Reshaping a minibinder for a DUF732 domain-containing protein

How does a small helical protein grip a surface where oily, polar and charged groups lie side by side? Covering a greasy patch is favorable, but a polar group stripped of water needs a new partner. Our target, a DUF732 domain-containing protein from Paracoccaceae, poses this problem across a strand, nearby loops and helices.

The target sequence, possibly one domain of the protein: MILSFLKDDIMNKVVGIVAAAVVAAGGYFGAQALGLFGAKALSAEEISTVLESRAKEINDSGDLNYDSWSSLTSAVHMEKQLTVRGKSLLTADQLSGGPEGYMESRKGQAANFLCHDETMKAALAGGAKFVYQWSDANGETLGMFTATGANYCADAGY

The 83-residue starting binder: MLSKEEKEFAAELFKKVLRRAKKEKSLNLLANAVRIFSDYLTREIIRSILEDFLKEIPPEFRRMRYLVMNTISQLDYIKFPND

Computed backbone of the complex, before any changes:
Amino acid sequence: MILSFLKDDIMNKVVGIVAAAVVAAGGYFGAQALGLFGAKALSAEEISTVLESRAKEINDSGDLNYDSWSSLTSAVHMEKQLTVRGKSLLTADQLSGGPEGYMESRKGQAANFLCHDETMKAALAGGAKFVYQWSDANGETLGMFTATGANYCADAGY
Amino acid sequence: MLSKEEKEFAAELFKKVLRRAKKEKSLNLLANAVRIFSDYLTREIIRSILEDFLKEIPPEFRRMRYLVMNTISQLDYIKFPND
């Protein structure tokens, strides 16, 4: 009975997002960042270059997809530090574990990225510092954390 | 709660939209599709489809792979209406 109405509702939503997505400018991390710096710690100049490139990618987008419910909105690079601001499309009442659970997930996502990306891992080994600041859909602070140090990945279990 | 037929329709359509997002290299389409289909599918169906989809994404599509991995890691921390 209701199946046809539901199929129409789903199809209307899918058509809308397909039409809106045609111009999406998804960024690729370039292949040149992969594996070029392996286990070797980056120099301060190399770290600055990598972090500046990451900050530019984030700032040029202003809304860089992070997961299906979040984006990175701005970043500030200074020497060996990258400070990243992200926003959730969800409010606290839409989160199963509230702000604390959300921040736990974000710490895990950051560790997974930083410790599996050979360039970022090499940057950490060279002393890079990553600061993440997260806000919910209403602009309310969810929390912040810092990822830094040559032992960061080992301490996170990588 | 969706019937078995409704879940199957939504799941198959979700997979088609994900393949379209990969073809178009569209991160926005991917993220929007997950959000839309999360209203119709359970967490575990979404997880299973995304895990299979991740296996199909070429390694050079690093941003898309991270978007999918990050989405999968977030699934336990959001509320699903159909759970």
């Amino acid at each position: 009975m209701i199946l046809s109405f539901l199929k129409d509702d789903i199809m209307n939503k899918v058509v809308g997002i397909v039409a809106a997505a045609v111009v999406a400018a998804g960024g690729y991390f370039g292949a040149q960042a992969l594996g070029l710096f392996g286990a070797k710690a980056l120099s301060a100049e190399e770290i600055s270059t990598v972090l500046e490139s990451r900050a530019k990618e984030i700032n040029d987008s202003g809304d860089l997809n992070y997961d299906s419910w979040s984006s990175l909105t701005s970043a500030v690079h200074m020497e060996k530090q990258l400070t990243v601001r992200g926003k959730s499309l969800l409010t606290a009442d839409q989160l199963s574990g509230g702000p604390e659970g959300y921040m736990e997930s974000r710490k895990g996502q950051a560790a997974n990225f930083l410790c599996h990306d050979e360039t970022m891992k090499a940057a950490l080994a060279g002393g890079a510092k990553f600061v993440y600041q997260w806000s919910d859909a209403n602009g309310e602070t969810l929390g912040m954390f810092t990822a830094t140090g040559a032992n960061y990945c080992a301490d996170a279990g990588y | 709660m969706l019937s078995k037929e409704e879940k199957e329709f939504a799941a198959e359509l979700f997979k088609k939209v994900l393949r379209r997002a990969k073809k178009e290299k569209s991160l926005n389409l991917l993220a929007n599709a997950v959000r839309i289909f999360s209203d119709y599918l359970t967490r575990e169906i979404i997880r299973s489809i995304l895990e299979d989809f991740l296996k199909e994404i070429p390694p050079e599509f690093r941003r898309m792979r991270y978007l999918v991995m990050n989405t999968i890691s977030q699934l336990d921390y959001i509320k699903f209406p159909n759970d």

Every structure and verdict here comes from computation, not from measured affinity. Each step makes replacements in the template, the best design so far. Residues belong to the binder unless marked as the target's.

Step 1. E5 grazes target L3, F61 rests on target Y28, L75 leans on target W69, and K79 hydrogen-bonds to the backbone of target D93 and Q94. Does E5D/F61L/L75R/K79F damage binding? Result: it does; predicted binding suffers badly, and the template stays. The variant has no reliable placement on the target. Putting a charge against the tryptophan may be costly, but any of the replacements could contribute.

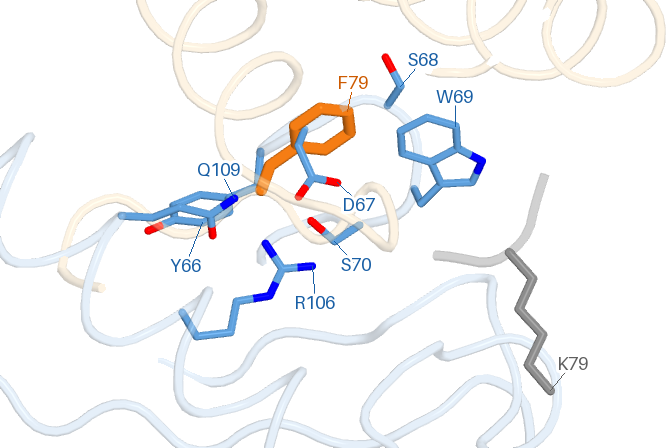
K79F, overlaid on the earlier pose near target S68, W69 and R106, with the old side chain gray, the new one orange and target residues blue. Here and below, any dashes link polar atoms that lie close in one sampled model; a bond that most other predictions lack is treated as absent in the text.

Step 2. N32 touches target I17, while R35 lies against target S68, W69 and L89 and hydrogen-bonds to that serine's backbone. Can you tell me whether N32S/R35E improves affinity? Result: no, predicted affinity drops sharply, and the template stays. S32 keeps its contact, but E35 only skims target S68 and W69. Glutamate is shorter and cannot donate arginine's hydrogen bond, which probably explains much of the loss.

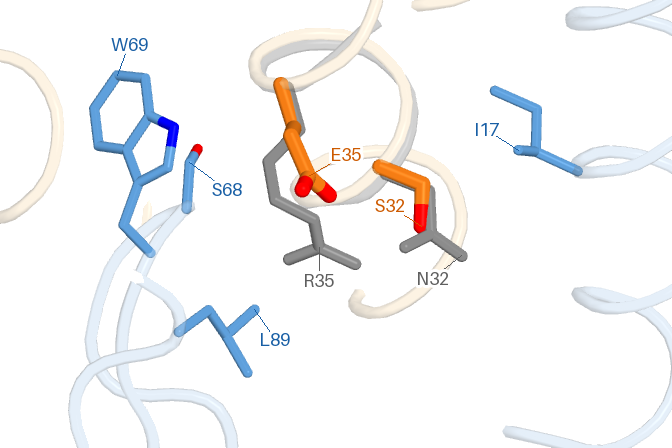
N32S/R35E with target I17, S68, W69 and L89.

Step 3. E24 has no lasting target contact. R63 touches target Y28 and F29 and forms a salt bridge with target E57, but also sits near the positive target R54. Is E24R/R63S bad news for binding? Result: no, good news: predicted binding rises, and this becomes the template. R24 makes no steady contact either, and S63 merely brushes target G27. Relief of repulsion may outweigh the lost salt bridge, though neither replacement is tested alone.

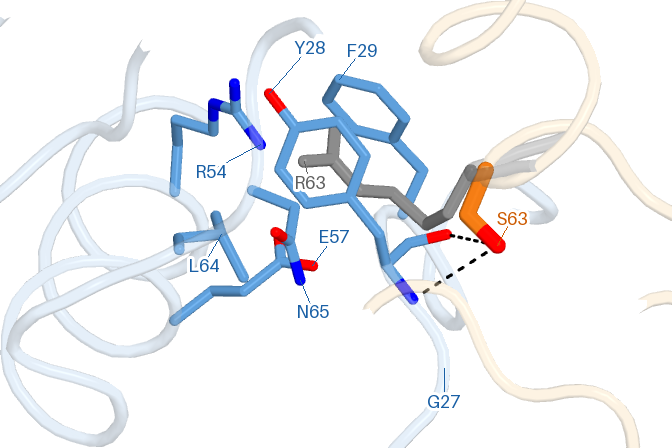
R63S with target G27, Y28, F29, R54 and E57.

Step 4. In the second helix, A31 sits against target S68, and V34 against target S68 and W69. Does A31L/V34F gain or lose affinity? Result: it loses a great deal of predicted affinity, so the template stands. No dependable complex emerges. Both side chains grow, and the phenylalanine in particular may be too large for its place beside the tryptophan.

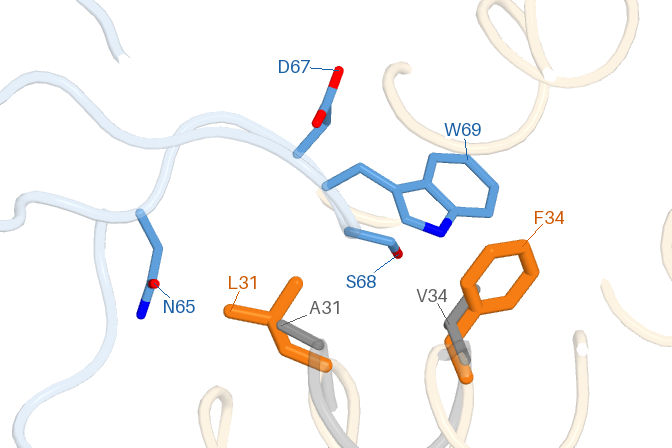
A31L/V34F with target N65, D67, S68 and W69.

Step 5. Y66 meets target F113, while T71 hydrogen-bonds to the side chain and backbone of target S68 and touches target W69. Does Y66V/T71F reduce the binder's hold? Result: yes, the modelled hold is greatly reduced, and we keep the template. The binder's position becomes uncertain. Valine gives up an aromatic contact and phenylalanine trades a hydroxyl for bulk; either could be responsible.

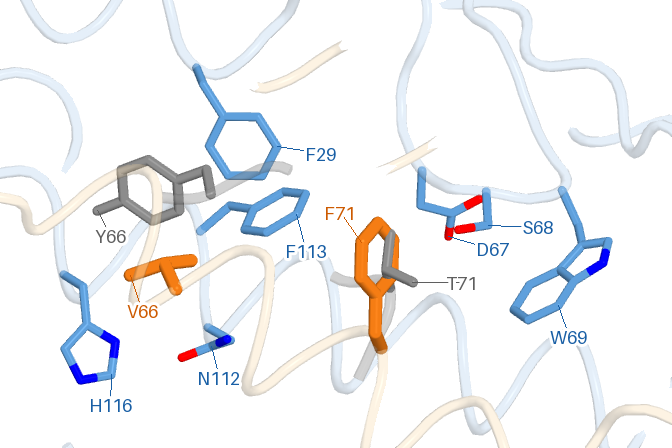
Y66V/T71F with target S68, W69 and F113.

Step 6. S26 lightly touches target A21. I78, in the tail after the last helix, nestles against target W69 and L90. Is S26F/I78E damaging? Result: it is; computed binding suffers severely, and the template stays. The variant finds no convincing fit. A carboxylate is expensive to bury against oily residues, making I78E the likelier culprit.

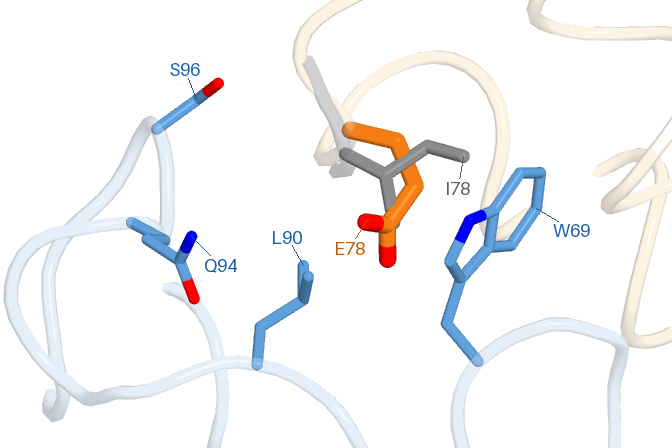
I78E with target W69, L90, Q94 and S96.

Step 7. N28 hydrogen-bonds to target N65, I36 contacts target K13 and I17, and L67 covers target N65 and D67. Q74 touches target D67 and Y102 and hydrogen-bonds to target S105. Would N28R/I36F/L67I/Q74K improve affinity? Result: no, predicted affinity falls steeply, and the template stays. R28 gains a salt bridge to target D63 and I67 keeps its partners, but F36 loses contact and S73 loses its bond to target Q109. K74 lands near target R106, where repulsion plausibly adds to the damage.

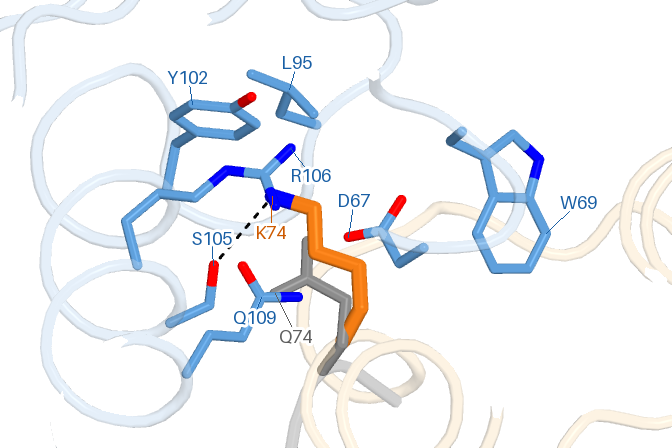
Q74K with target Y102, S105, R106 and Q109.

Step 8. A33 just reaches target I17, and R35 spans target S68, W69 and L89. Is A33G/R35A bad news? Result: yes, predicted binding suffers heavily, and the template stands. G33 still grazes its neighbor, but A35 loses the hydrogen bond and most of the packing, and small gains elsewhere do not compensate. As in step 2, removing the arginine looks costly, though glycine may also loosen the helix.

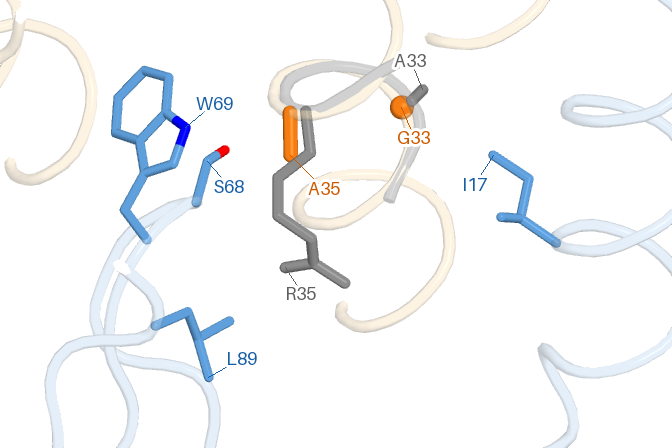
A33G/R35A with target I17, S68, W69 and L89.

Step 9. E5 brushes target L3, L29 contacts target I17 and V18, N32 contacts target I17, and S63 skims target G27. Does E5F/L29Y/N32A/S63D gain or lose affinity? Result: it gains predicted affinity and becomes the template. F5, Y29 and A32 have no steady target contacts, D63 lies near the like-charged target E57, and T71 slips off target W69. S73 does gain a backbone hydrogen bond to target S105, but the contacts do not really explain the improvement.

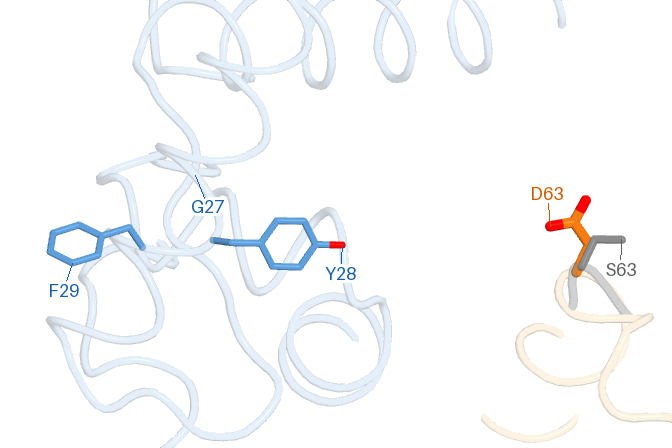
S63D with target G27, Y28 and F29.

Step 10. In the last helix, Y66 rests on target F113 and L67 on target D67. Does Y66F/L67I weaken the hold? Result: yes, the modelled hold weakens, and we keep the template. F66 adds target H116 and I67 adds target N65 and Y66, yet the binder shifts and N70 stops packing against target Y66. Perhaps the missing hydroxyl, or isoleucine's branch close to the backbone, disturbs how the helix sits.

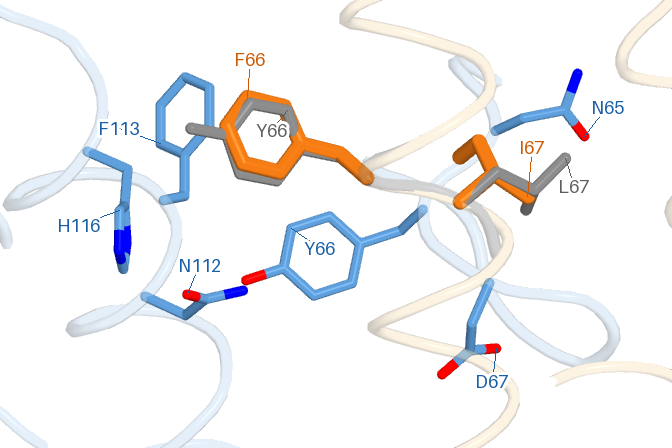
Y66F/L67I with target N65, D67, F113 and H116, the old binder overlaid on the new pose.

Step 11. M69 has only glancing contact with target N112, as does F80 with target W69. Does M69E/F80L harm binding? Result: it doesn't; predicted binding is about stable, and the template stays. E69 hydrogen-bonds to target N112, L80 remains peripheral, and T71 regains target W69. An exposed hydrogen bond may do little more than replace one with water.

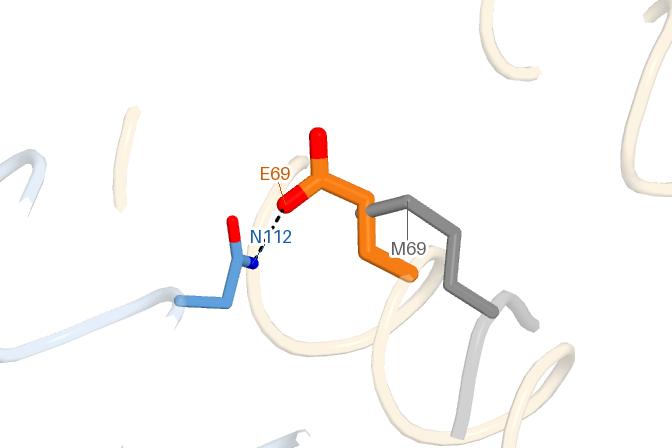
M69E with target N112.

Step 12. N28 hydrogen-bonds to target N65. Y77 pairs backbone to backbone with target S96 and lies along target G101, Y102 and S105. Does N28S/Y77H improve affinity? Result: no, computed affinity is roughly steady, and the template stays. S28 loses its bond, while H77 keeps the backbone pairing and adds a bond to the backbone of target G101. Either the changes offset each other or neither matters much.

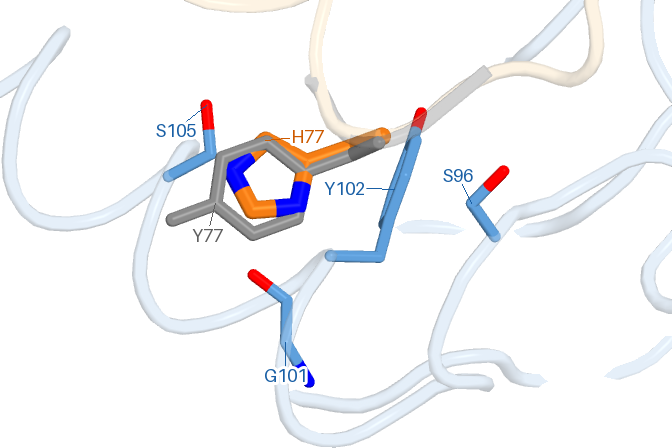
Y77H with target S96, G101, Y102 and S105.

Step 13. S73 hydrogen-bonds to target Q109 and, through backbone, to target S105; Y77 again pairs with target S96. Is S73A/Y77L bad news? Result: yes, predicted binding suffers, and the template stands. L77 keeps the pairing, but A73 only touches target Q109. Backbone bonds from N70 to target Q109 and from K79 to target Q94 also disappear. The serine may organize this polar network, although leucine could share the blame.

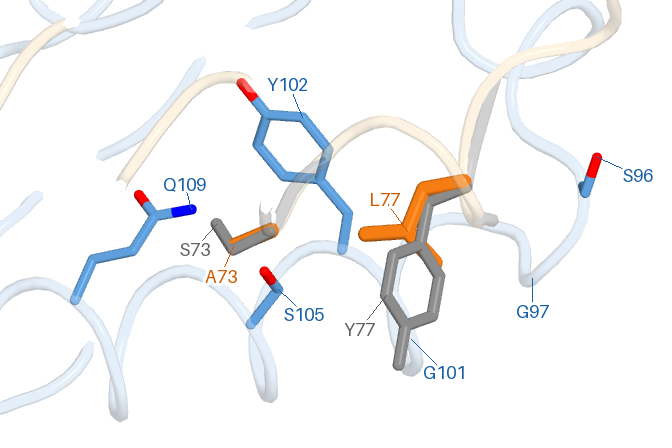
S73A/Y77L with target S96, G101, S105 and Q109, the old binder overlaid on the new pose.

Step 14. L27 touches target N65, Y66 target F113, L67 target D67, and L75 target W69. Is affinity gained or lost with L27M/Y66F/L67V/L75V? Result: predicted affinity is lost, and the template stays. M27, F66 and V67 keep or extend their contacts, but V75 hardly reaches the tryptophan, even as T71 and Q74 come to touch it. The shorter side chain may matter, as may the echo of step 10: F66 beside an early-branching residue at 67.

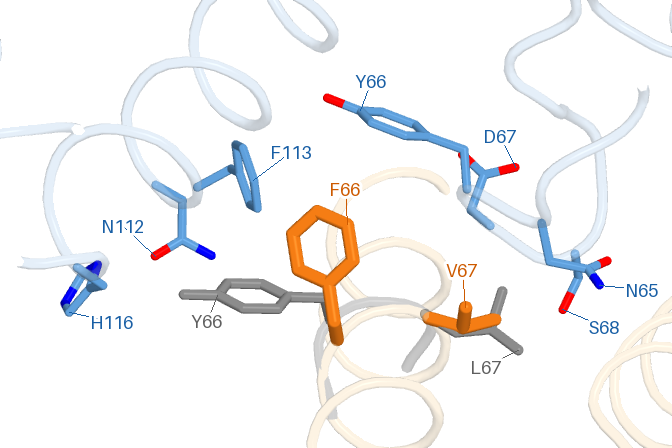
Y66F/L67V with target N65, Y66, D67 and F113.

Step 15. Q74 touches target Y102 and hydrogen-bonds to target S105, while I78 sits against target W69 and L90. Does Q74M/I78V reduce the hold? Result: no, the modelled hold becomes firmer, and this is the new template. M74 gives up the hydrogen bond but spreads across target Y102, R106 and Q109. V78 keeps both partners, and T71 regains target W69. Methionine probably suits this spot because it is flexible and, unlike lysine, uncharged, though valine may contribute too.

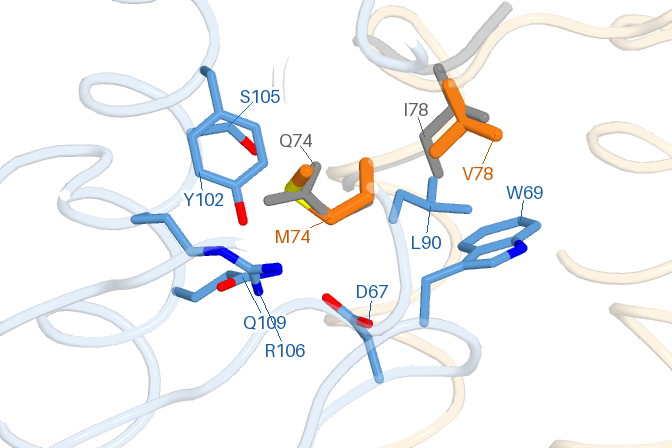
Q74M/I78V with target W69, L90, Y102, R106 and Q109.

Step 16. R62 skims target H116 and D117, and L67 rests on target D67. Will R62E/L67F raise affinity? Result: no, predicted affinity is about steady, and the template stays. F67 stretches from target N65 to S68, but E62 approaches the like-charged target D117 and R35 stops packing against target S68. Gains and losses may cancel.

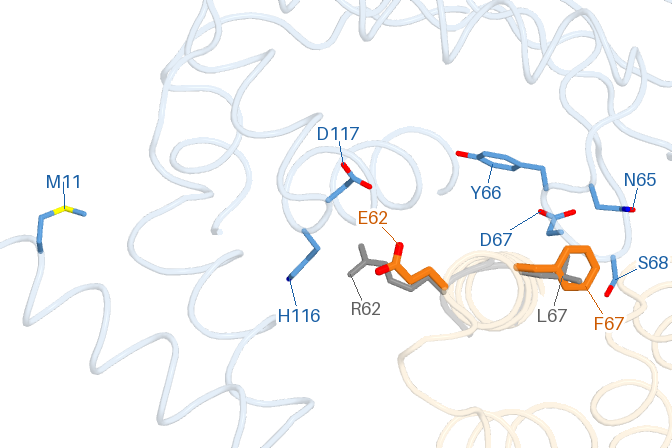
R62E/L67F with target N65, Y66, D67, S68 and D117.

Step 17. L27 contacts target N65, and A31 target S68. Is L27I/A31L bad news? Result: no, the prediction is essentially neutral, and the template stays. I27 keeps its partner and L31 reaches target N65, D67 and S68, while T71 loses a hydrogen bond to that serine. Leucine seems to fit here, which casts suspicion on V34F in step 4, although the template has since changed.

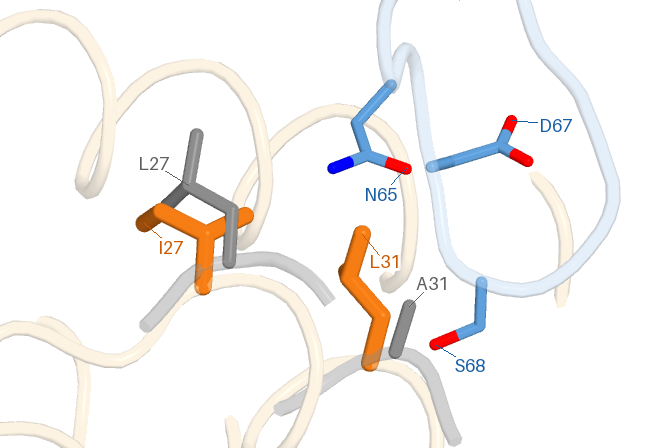
L27I/A31L with target N65, D67 and S68.

Step 18. R62 lies at the fringe by target H116 and D117, and Y77 pairs with target S96 beside target G101, Y102 and S105. Does R62I/Y77K gain or lose affinity? Result: neither; computed affinity is about unchanged, and the template stays. I62 makes no lasting contact, and K77 loses target Y102 but keeps the pairing. Position 77 seems to work largely through its backbone.

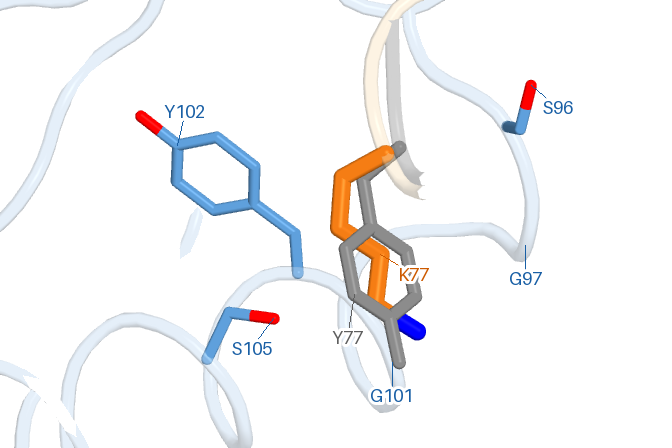
Y77K with target S96, G101, Y102 and S105.

The best design is the one from step 15, carrying E5F/E24R/L29Y/N32A/R63D/Q74M/V78 in place of the starting residues, the last of these replacing I78. Its modelled interface is confident, and it is predicted to bind far better than the starting binder.

Its sequence: MLSKFEKEFAAELFKKVLRRAKKRKSLNYLAAAVRIFSDYLTREIIRSILEDFLKEIPPEFRDMRYLVMNTISMLDYVKFPND

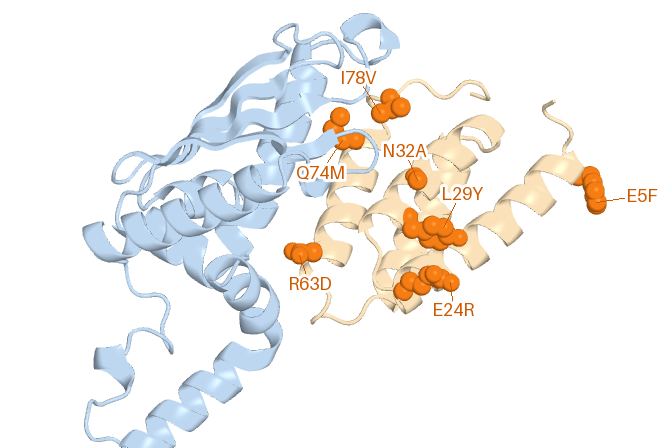
The final complex, with the target pale blue, the binder pale orange and side chains that differ from the start as orange spheres.

So what does this target want? Since replacements always came in groups, each preference is an inference. The predictions favor a close fit around target S68 and W69: a compact valine at 34, arginine at 35 for reach and hydrogen bonding, threonine at 71, leucine at 75, and a small aliphatic residue at 78 against target L90. They favor N70 and S73 as polar partners for target Q109, tyrosine at 66 against target F113, and an uncharged, flexible methionine at 74 along target Y102 and R106. The tail holds the target's D93 to S96 stretch largely through backbone hydrogen bonds, with some freedom of side chain at 77.

Positions 62, 69 and 80 appear tolerant, and steady contact with the target's N-terminal segment appears dispensable. The predictions argue against new charges at 75 or 78, lysine near target R106, bulky rings at 34 or 71, removing R35, and pairing F66 with isoleucine or valine at 67. Extra contacts seem to offer little unless the fit around target S68, W69 and Q109 survives.